# Fitting a helical minibinder to a MarR family regulator

A protein surface that mixes charged, hydroxyl-bearing and greasy side chains poses an awkward problem: a binder has to cover the nonpolar parts while compensating each polar group it strips of water. Here that surface belongs to a MarR family DNA-binding transcriptional regulator from Thermoanaerobacteraceae.

Target sequence: MNDDNIKSLEYLLREINHRMNLITRSYLNTKGITMSRFWVLNKLYKDKPITMKQLQMQLLLSPGTLTGLIDNLVNDNLVKRWRDNEDRRLVYLTLTEEGYKLLVEILEYRSSVLKKIIDNKNSFDIKQLNDNLESLLKMSDDIIDLK

Starting minibinder, 80 residues: SAAEIWERELKAEFRVYKRMYRAQIREAKRSGSDRVADLERKLQEAKREYKALMKDNRERARAANGGGSVDFSDLDEFFE

All structures and effects on binding come from computation, with nothing measured. Each design modifies the incumbent, the best design so far. The first incumbent is the starting sequence, which has no reliable placement on the target.

## 1. E13R+R41E

E13R+R41E scores below the starting sequence. It reverses a charge on each of binder helices 1 and 2, but the binding mode stays uncertain, so no contact explains the drop.

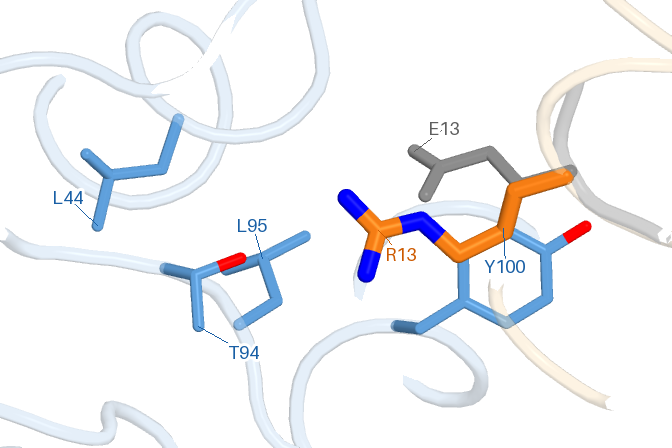
E13R near target L44, T94, L95 and Y100, with the old binder overlaid on the new pose, the old side chain gray, the new one orange and target residues blue. Each close-up shows one of several predicted models, with close polar atoms joined by dashes; the text counts only contacts that most of the models share.

## 2. E49F

E49F is predicted to be deleterious. An aromatic ring replaces a carboxylate on helix 2, and neither version docks convincingly enough to say why that matters.

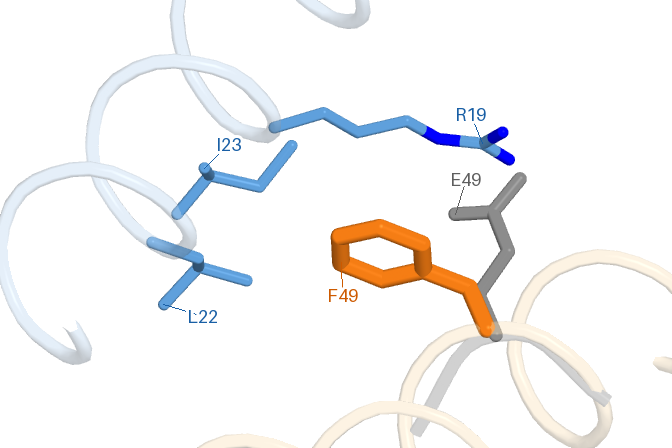
E49F near target R19, L22 and I23, with the old binder overlaid on the new pose.

## 3. Y17F+E49I

The pair Y17F+E49I ranks lower. Removing a hydroxyl from helix 1 and a charge from helix 2 makes the binder greasier without settling where it sits.

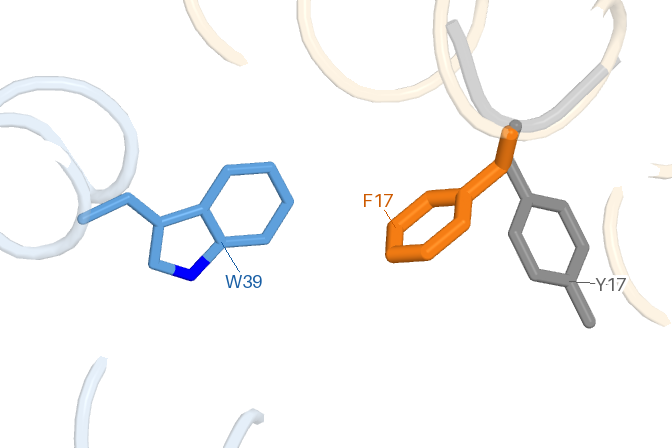
Y17F near target W39, with the old binder superposed on the new pose.

## 4. A52R

With A52R, the design scores below the incumbent. A methyl on helix 2 becomes a long cationic side chain, but there are no trustworthy contacts to interpret.

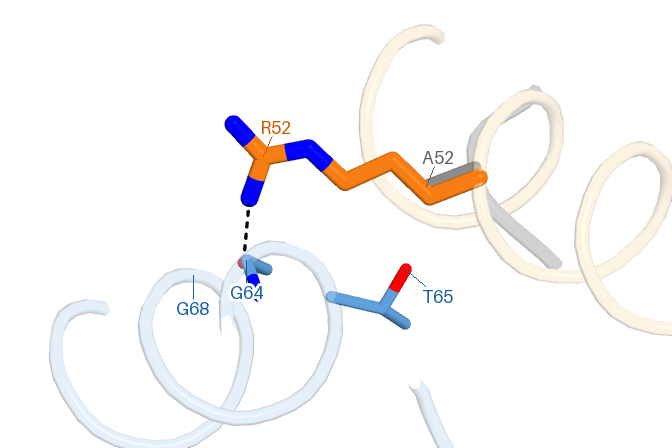
A52R beside target G64, T65 and G68.

## 5. E13D+K42A

E13D+K42A is predicted to be neutral and is not kept. It shortens an acid on helix 1 and removes a positive charge from helix 2, leaving the placement unresolved.

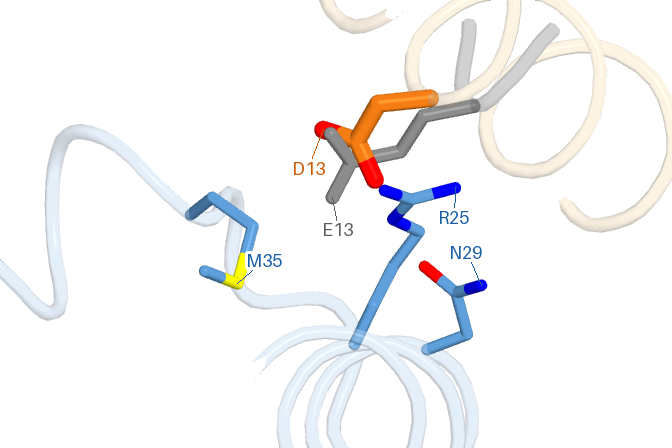
E13D with target R25, N29 and M35.

## 6. E13V+Y17R

E13V+Y17R ranks lower, so the starting sequence stays. Helix 1 trades an acid for a branched hydrocarbon and a ring for a cation; the model remains too uncertain to blame either.

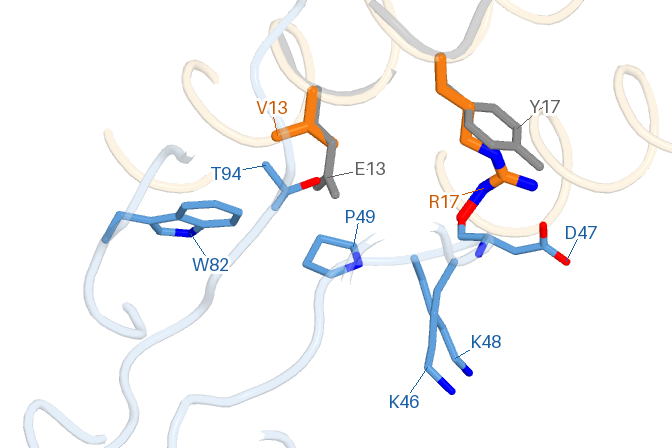
E13V+Y17R near target K46, D47, K48, P49, W82 and T94, with the old binder overlaid on the new pose.

## 7. E13D

E13D alone scores above the starting sequence and becomes the incumbent. The binder now has a defined position, with its D13 against target R25 and M35. Aspartate keeps the charge with one methylene fewer, so the shorter reach may suit this spot.

Design 5 differs from this one only by K42A, which evidently cancels the gain. Binder K42 here forms a salt bridge with target D76, a plausible reason.

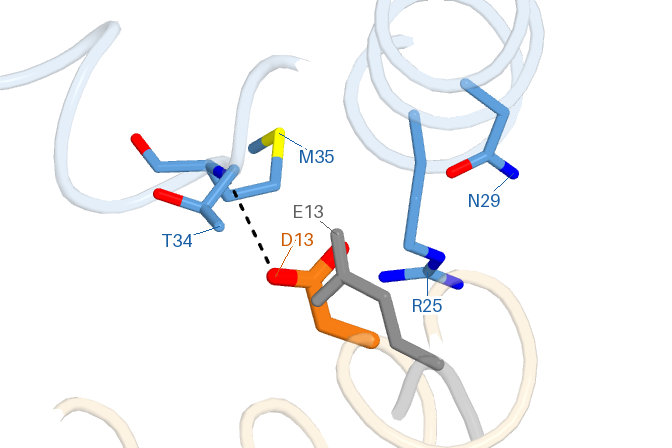
E13D among target R25, N29, T34 and M35.

## 8. M20W+K42E

M20W+K42E is predicted to destabilize the complex. In the incumbent, binder M20 rests on target N29 and binder K42 pairs with target D76; afterwards the docking is uncertain again. An acid facing D76 could be repelled, and an indole could crowd N29, but the effects cannot be separated.

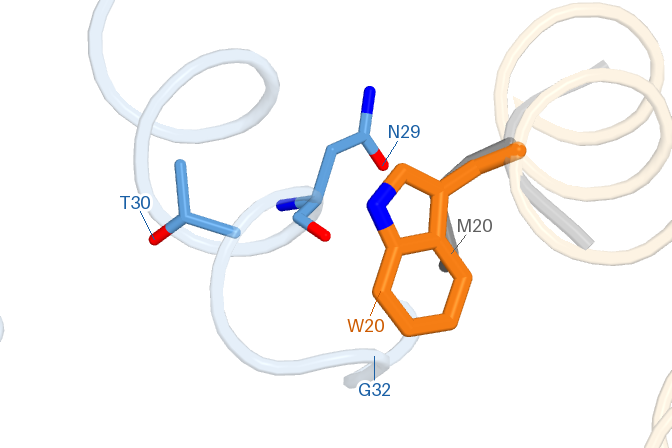
M20W beside target N29, T30 and G32.

## 9. E49L+Y50F

E49L+Y50F scores far below the incumbent. Binder E49 hydrogen-bonds to target T34 and S36, pairs with R37 and lies against L69, while binder Y50 covers target T34 and hydrogen-bonds to the M35 backbone. Leucine and phenylalanine side chains offer none of those polar interactions, which probably explains why the defined binding mode disappears.

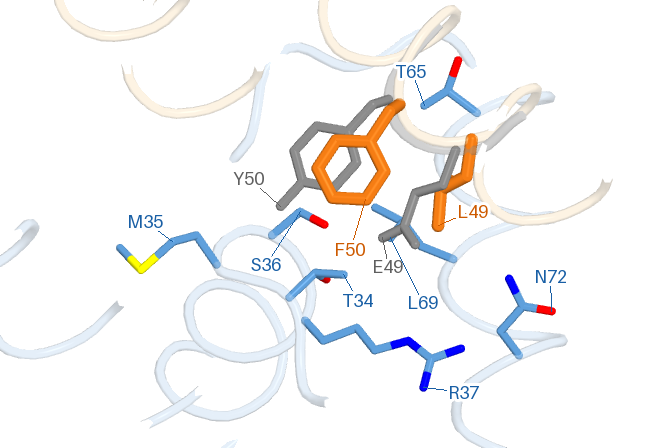
E49L+Y50F with target T34, M35, S36, R37, T65, L69 and N72.

## 10. K42M

K42M ranks lower. The salt bridge to target D76 gives way to a glancing contact with target G32. Methionine keeps much of lysine's length, so charge seems to be what counts in this incumbent, consistent with the alanine and glutamate variants.

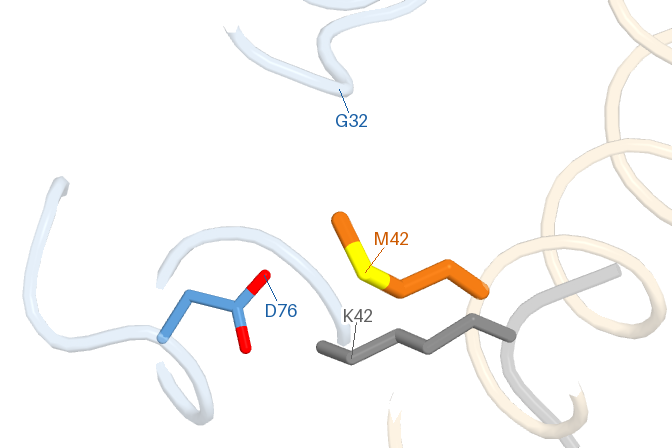
K42M with target G32 and D76.

## 11. W6F+V16E

W6F+V16E is predicted to be beneficial, and both substitutions are carried forward. The smaller ring at binder position 6 still meets target W39, while position 16, also on helix 1, shifts from target N29 to R25. Another acid near that arginine is plausibly favorable, though either substitution could supply the gain.

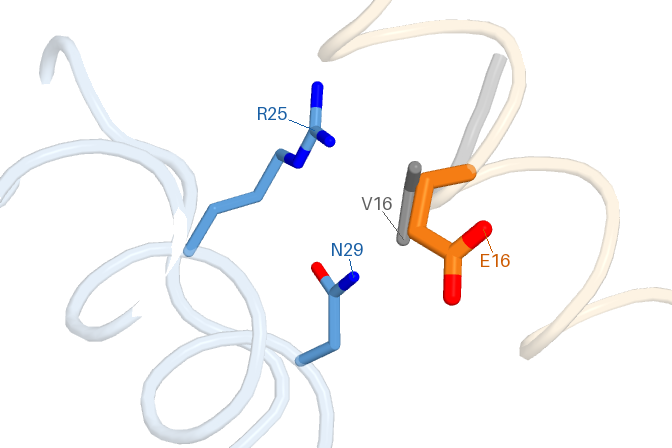
V16E beside target R25 and N29.

## 12. Y21M

Y21M ranks higher and is adopted. On helix 1, the tyrosine leans on target G32, whereas the methionine finds no consistent partner. The bridge from binder K42 to target D76 also goes, so it is dispensable in this background. These losses do not explain the improvement.

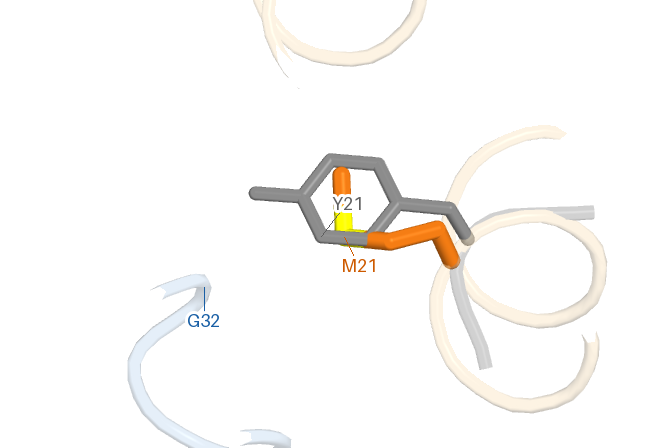
Y21M near target G32.

## 13. D13Y+A46S

D13Y+A46S scores about level with the incumbent, which stays. Binder Y13 gives up the salt bridge to target R25 but lies against both R25 and M35, so packing may compensate for the lost charge pair. On helix 2, serine only grazes target T34, as alanine does.

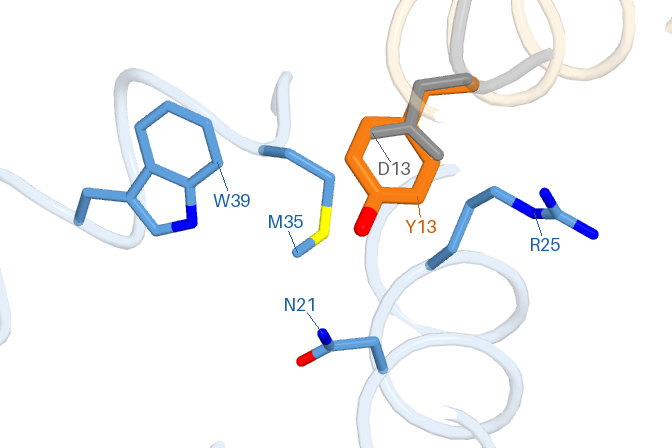
D13Y among target N21, R25, M35 and W39.

## 14. D13E+Y17A

Together, D13E+Y17A are predicted to be deleterious. Binder E13 still contacts target R25 without the salt bridge, and adds packing and a backbone hydrogen bond at M35. Binder Y17 spans target N29, G32 and T34 and hydrogen-bonds to the G32 backbone; alanine merely brushes N29.

Farther away, binder E49 loses its hydrogen bond to target S36, and binder R60 its packing against target L60. Removing the ring is a likely cost, but the design also undoes the helpful E13D.

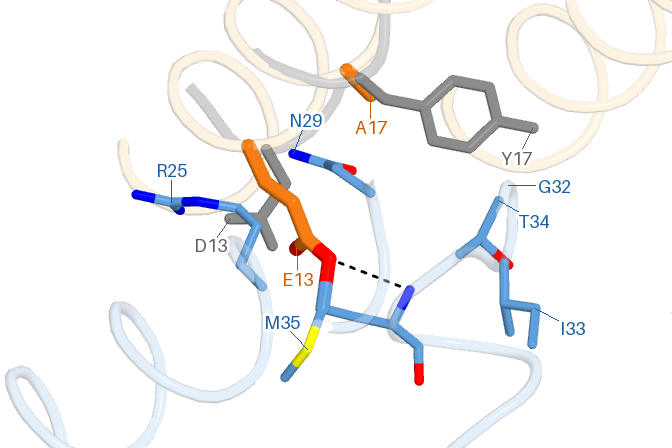
D13E+Y17A with target R25, N29, G32, I33, T34 and M35.

## 15. E49Y

E49Y is predicted to destabilize the complex severely. The incumbent's glutamate hydrogen-bonds to target T34, S36 and N72 and pairs with R37; with tyrosine, the binder can no longer be placed reliably. A bulky neutral phenol apparently cannot replace a carboxylate among these donors. Unlike design 9, this isolates position 49.

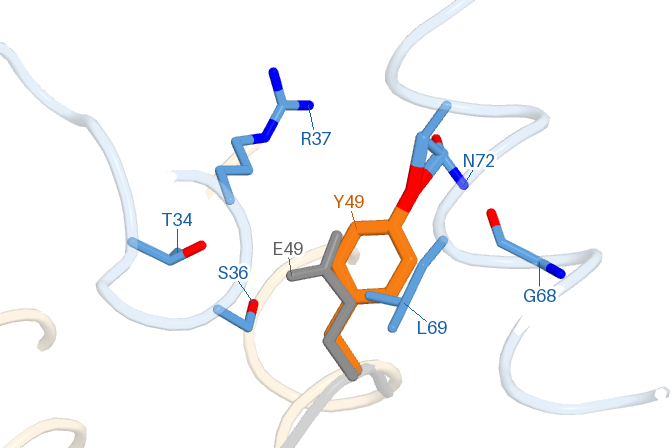
E49Y with target T34, S36, R37, G68, L69 and N72.

## 16. Y50I

The Y50I design scores below the incumbent. Tyrosine lies against target T34, which isoleucine hardly reaches, and neighboring binder E49 loses its hydrogen bond to target S36 and its packing with R37. The ring may therefore both cover T34 and help position the glutamate.

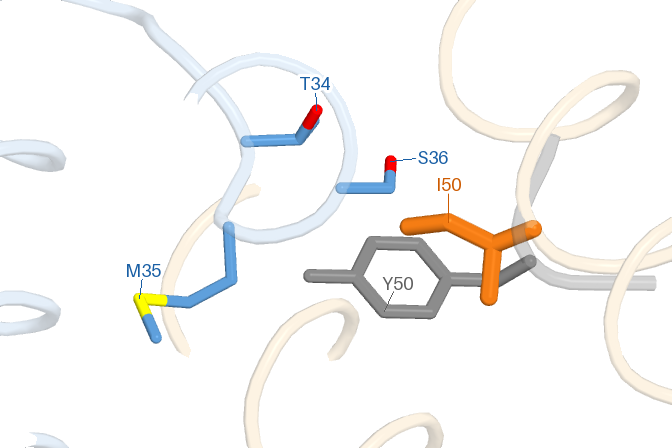
Y50I beside target T34, M35 and S36.

## 17. A12D+M20E

A12D+M20E is predicted to stabilize the complex and becomes the incumbent. Binder position 12, previously without a regular partner, now skims target R25, and position 20 extends its contact from target N29 to T30 as well.

Elsewhere, binder Y17 gains target I33, binder M21 meets target G32, and binder Q24 hydrogen-bonds to the target's T30 backbone. Helix 1 seems better seated, although neither acid can take the credit alone.

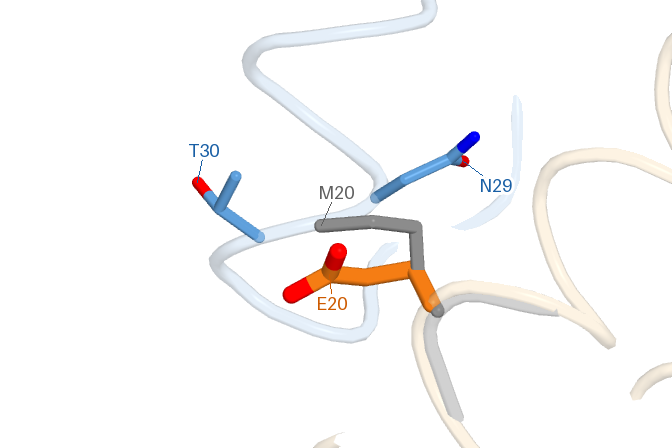
M20E beside target N29 and T30.

## 18. R22E

R22E is predicted to be neutral and is not retained. Neither side chain at this helix 1 position engages the target consistently, which probably explains why a charge reversal is tolerated.

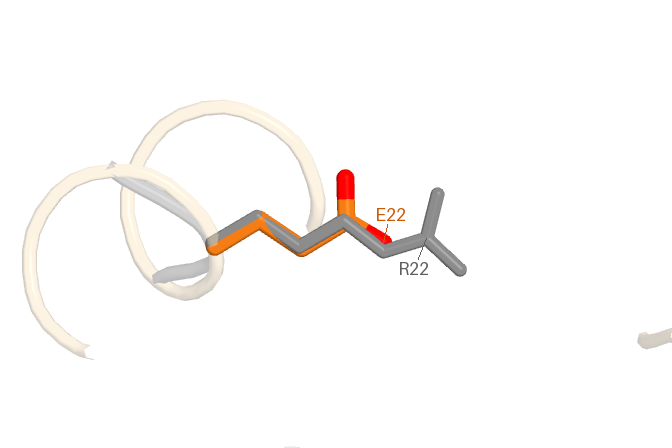
R22E, with no target residue close enough to draw.

## 19. A46T

A46T ranks lower than the incumbent. Where alanine only grazes target T34, threonine presses against it and hydrogen-bonds to target R37. Binder D13 also gains contact with target M35, and binder Y50 with target S36.

However, binder Y17 loses target N29, I33 and its hydrogen bond to the G32 backbone. The branched side chain may shift the binder, buying local contacts at the expense of more valuable ones.

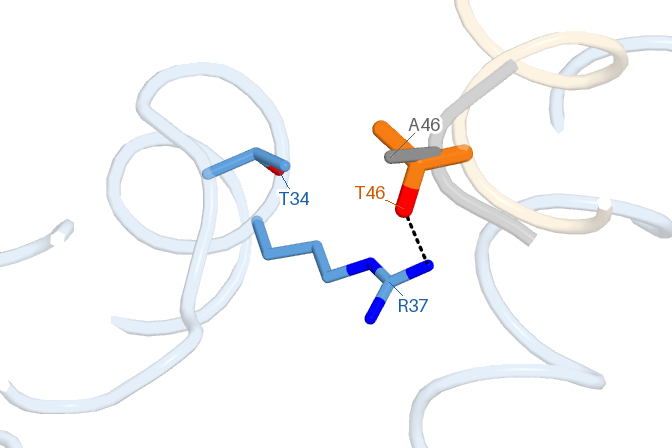
A46T with target T34 and R37.

## The resulting complex

Design 17 is the overall best, ranking far higher than the start and giving a confidently predicted interface. It carries W6F+A12D+E13D+V16E+M20E+Y21M.

Final sequence: SAAEIFERELKDDFREYKREMRAQIREAKRSGSDRVADLERKLQEAKREYKALMKDNRERARAANGGGSVDFSDLDEFFE

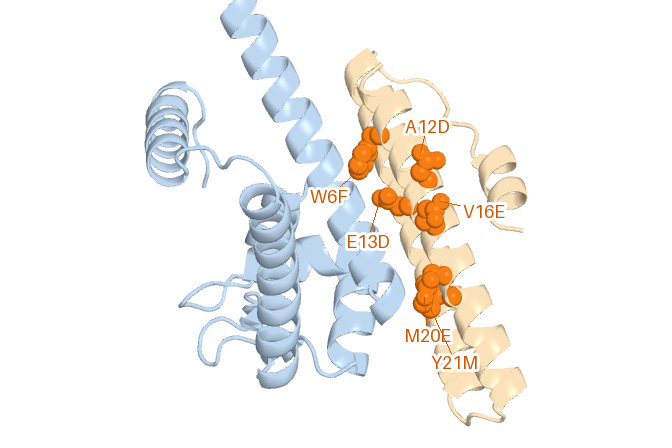
The final complex, with the target pale blue, the binder pale orange and side chains that differ from the start as orange spheres.

## What this target wants from a binder

The predictions most clearly favor glutamate at binder position 49, engaging target T34, S36, R37 and N72, with tyrosine next door against T34 and the M35 backbone. Other helix 2 residues extend the modelled interface, though their individual worth is unestablished. Binder R41 and E45 pair with target D76 and R37 respectively, although E45 also lies near the like-charged D76. Binder A52 and L53 cover target T65, binder D56 hydrogen-bonds to target S62 and T65, and binder R60 to the target's L60 backbone.

On helix 1, the predictions favor acids at 12, 13 and 16 around target R25, and at 20 beside target N29 and T30. Among these, only aspartate over glutamate at 13 is isolated, and tyrosine there appears tolerable alongside A46S. The favored helix also has phenylalanine at 6 against target W39, tyrosine at 17 across the target's G32–T34 loop, and methionine in preference to tyrosine at 21.

The predictions argue against hydrophobic or aromatic replacements for binder E49, threonine at 46, and losing the ring at 50 or, less certainly, 17. Across this site they favor keeping both helices seated together over adding contacts at any one position.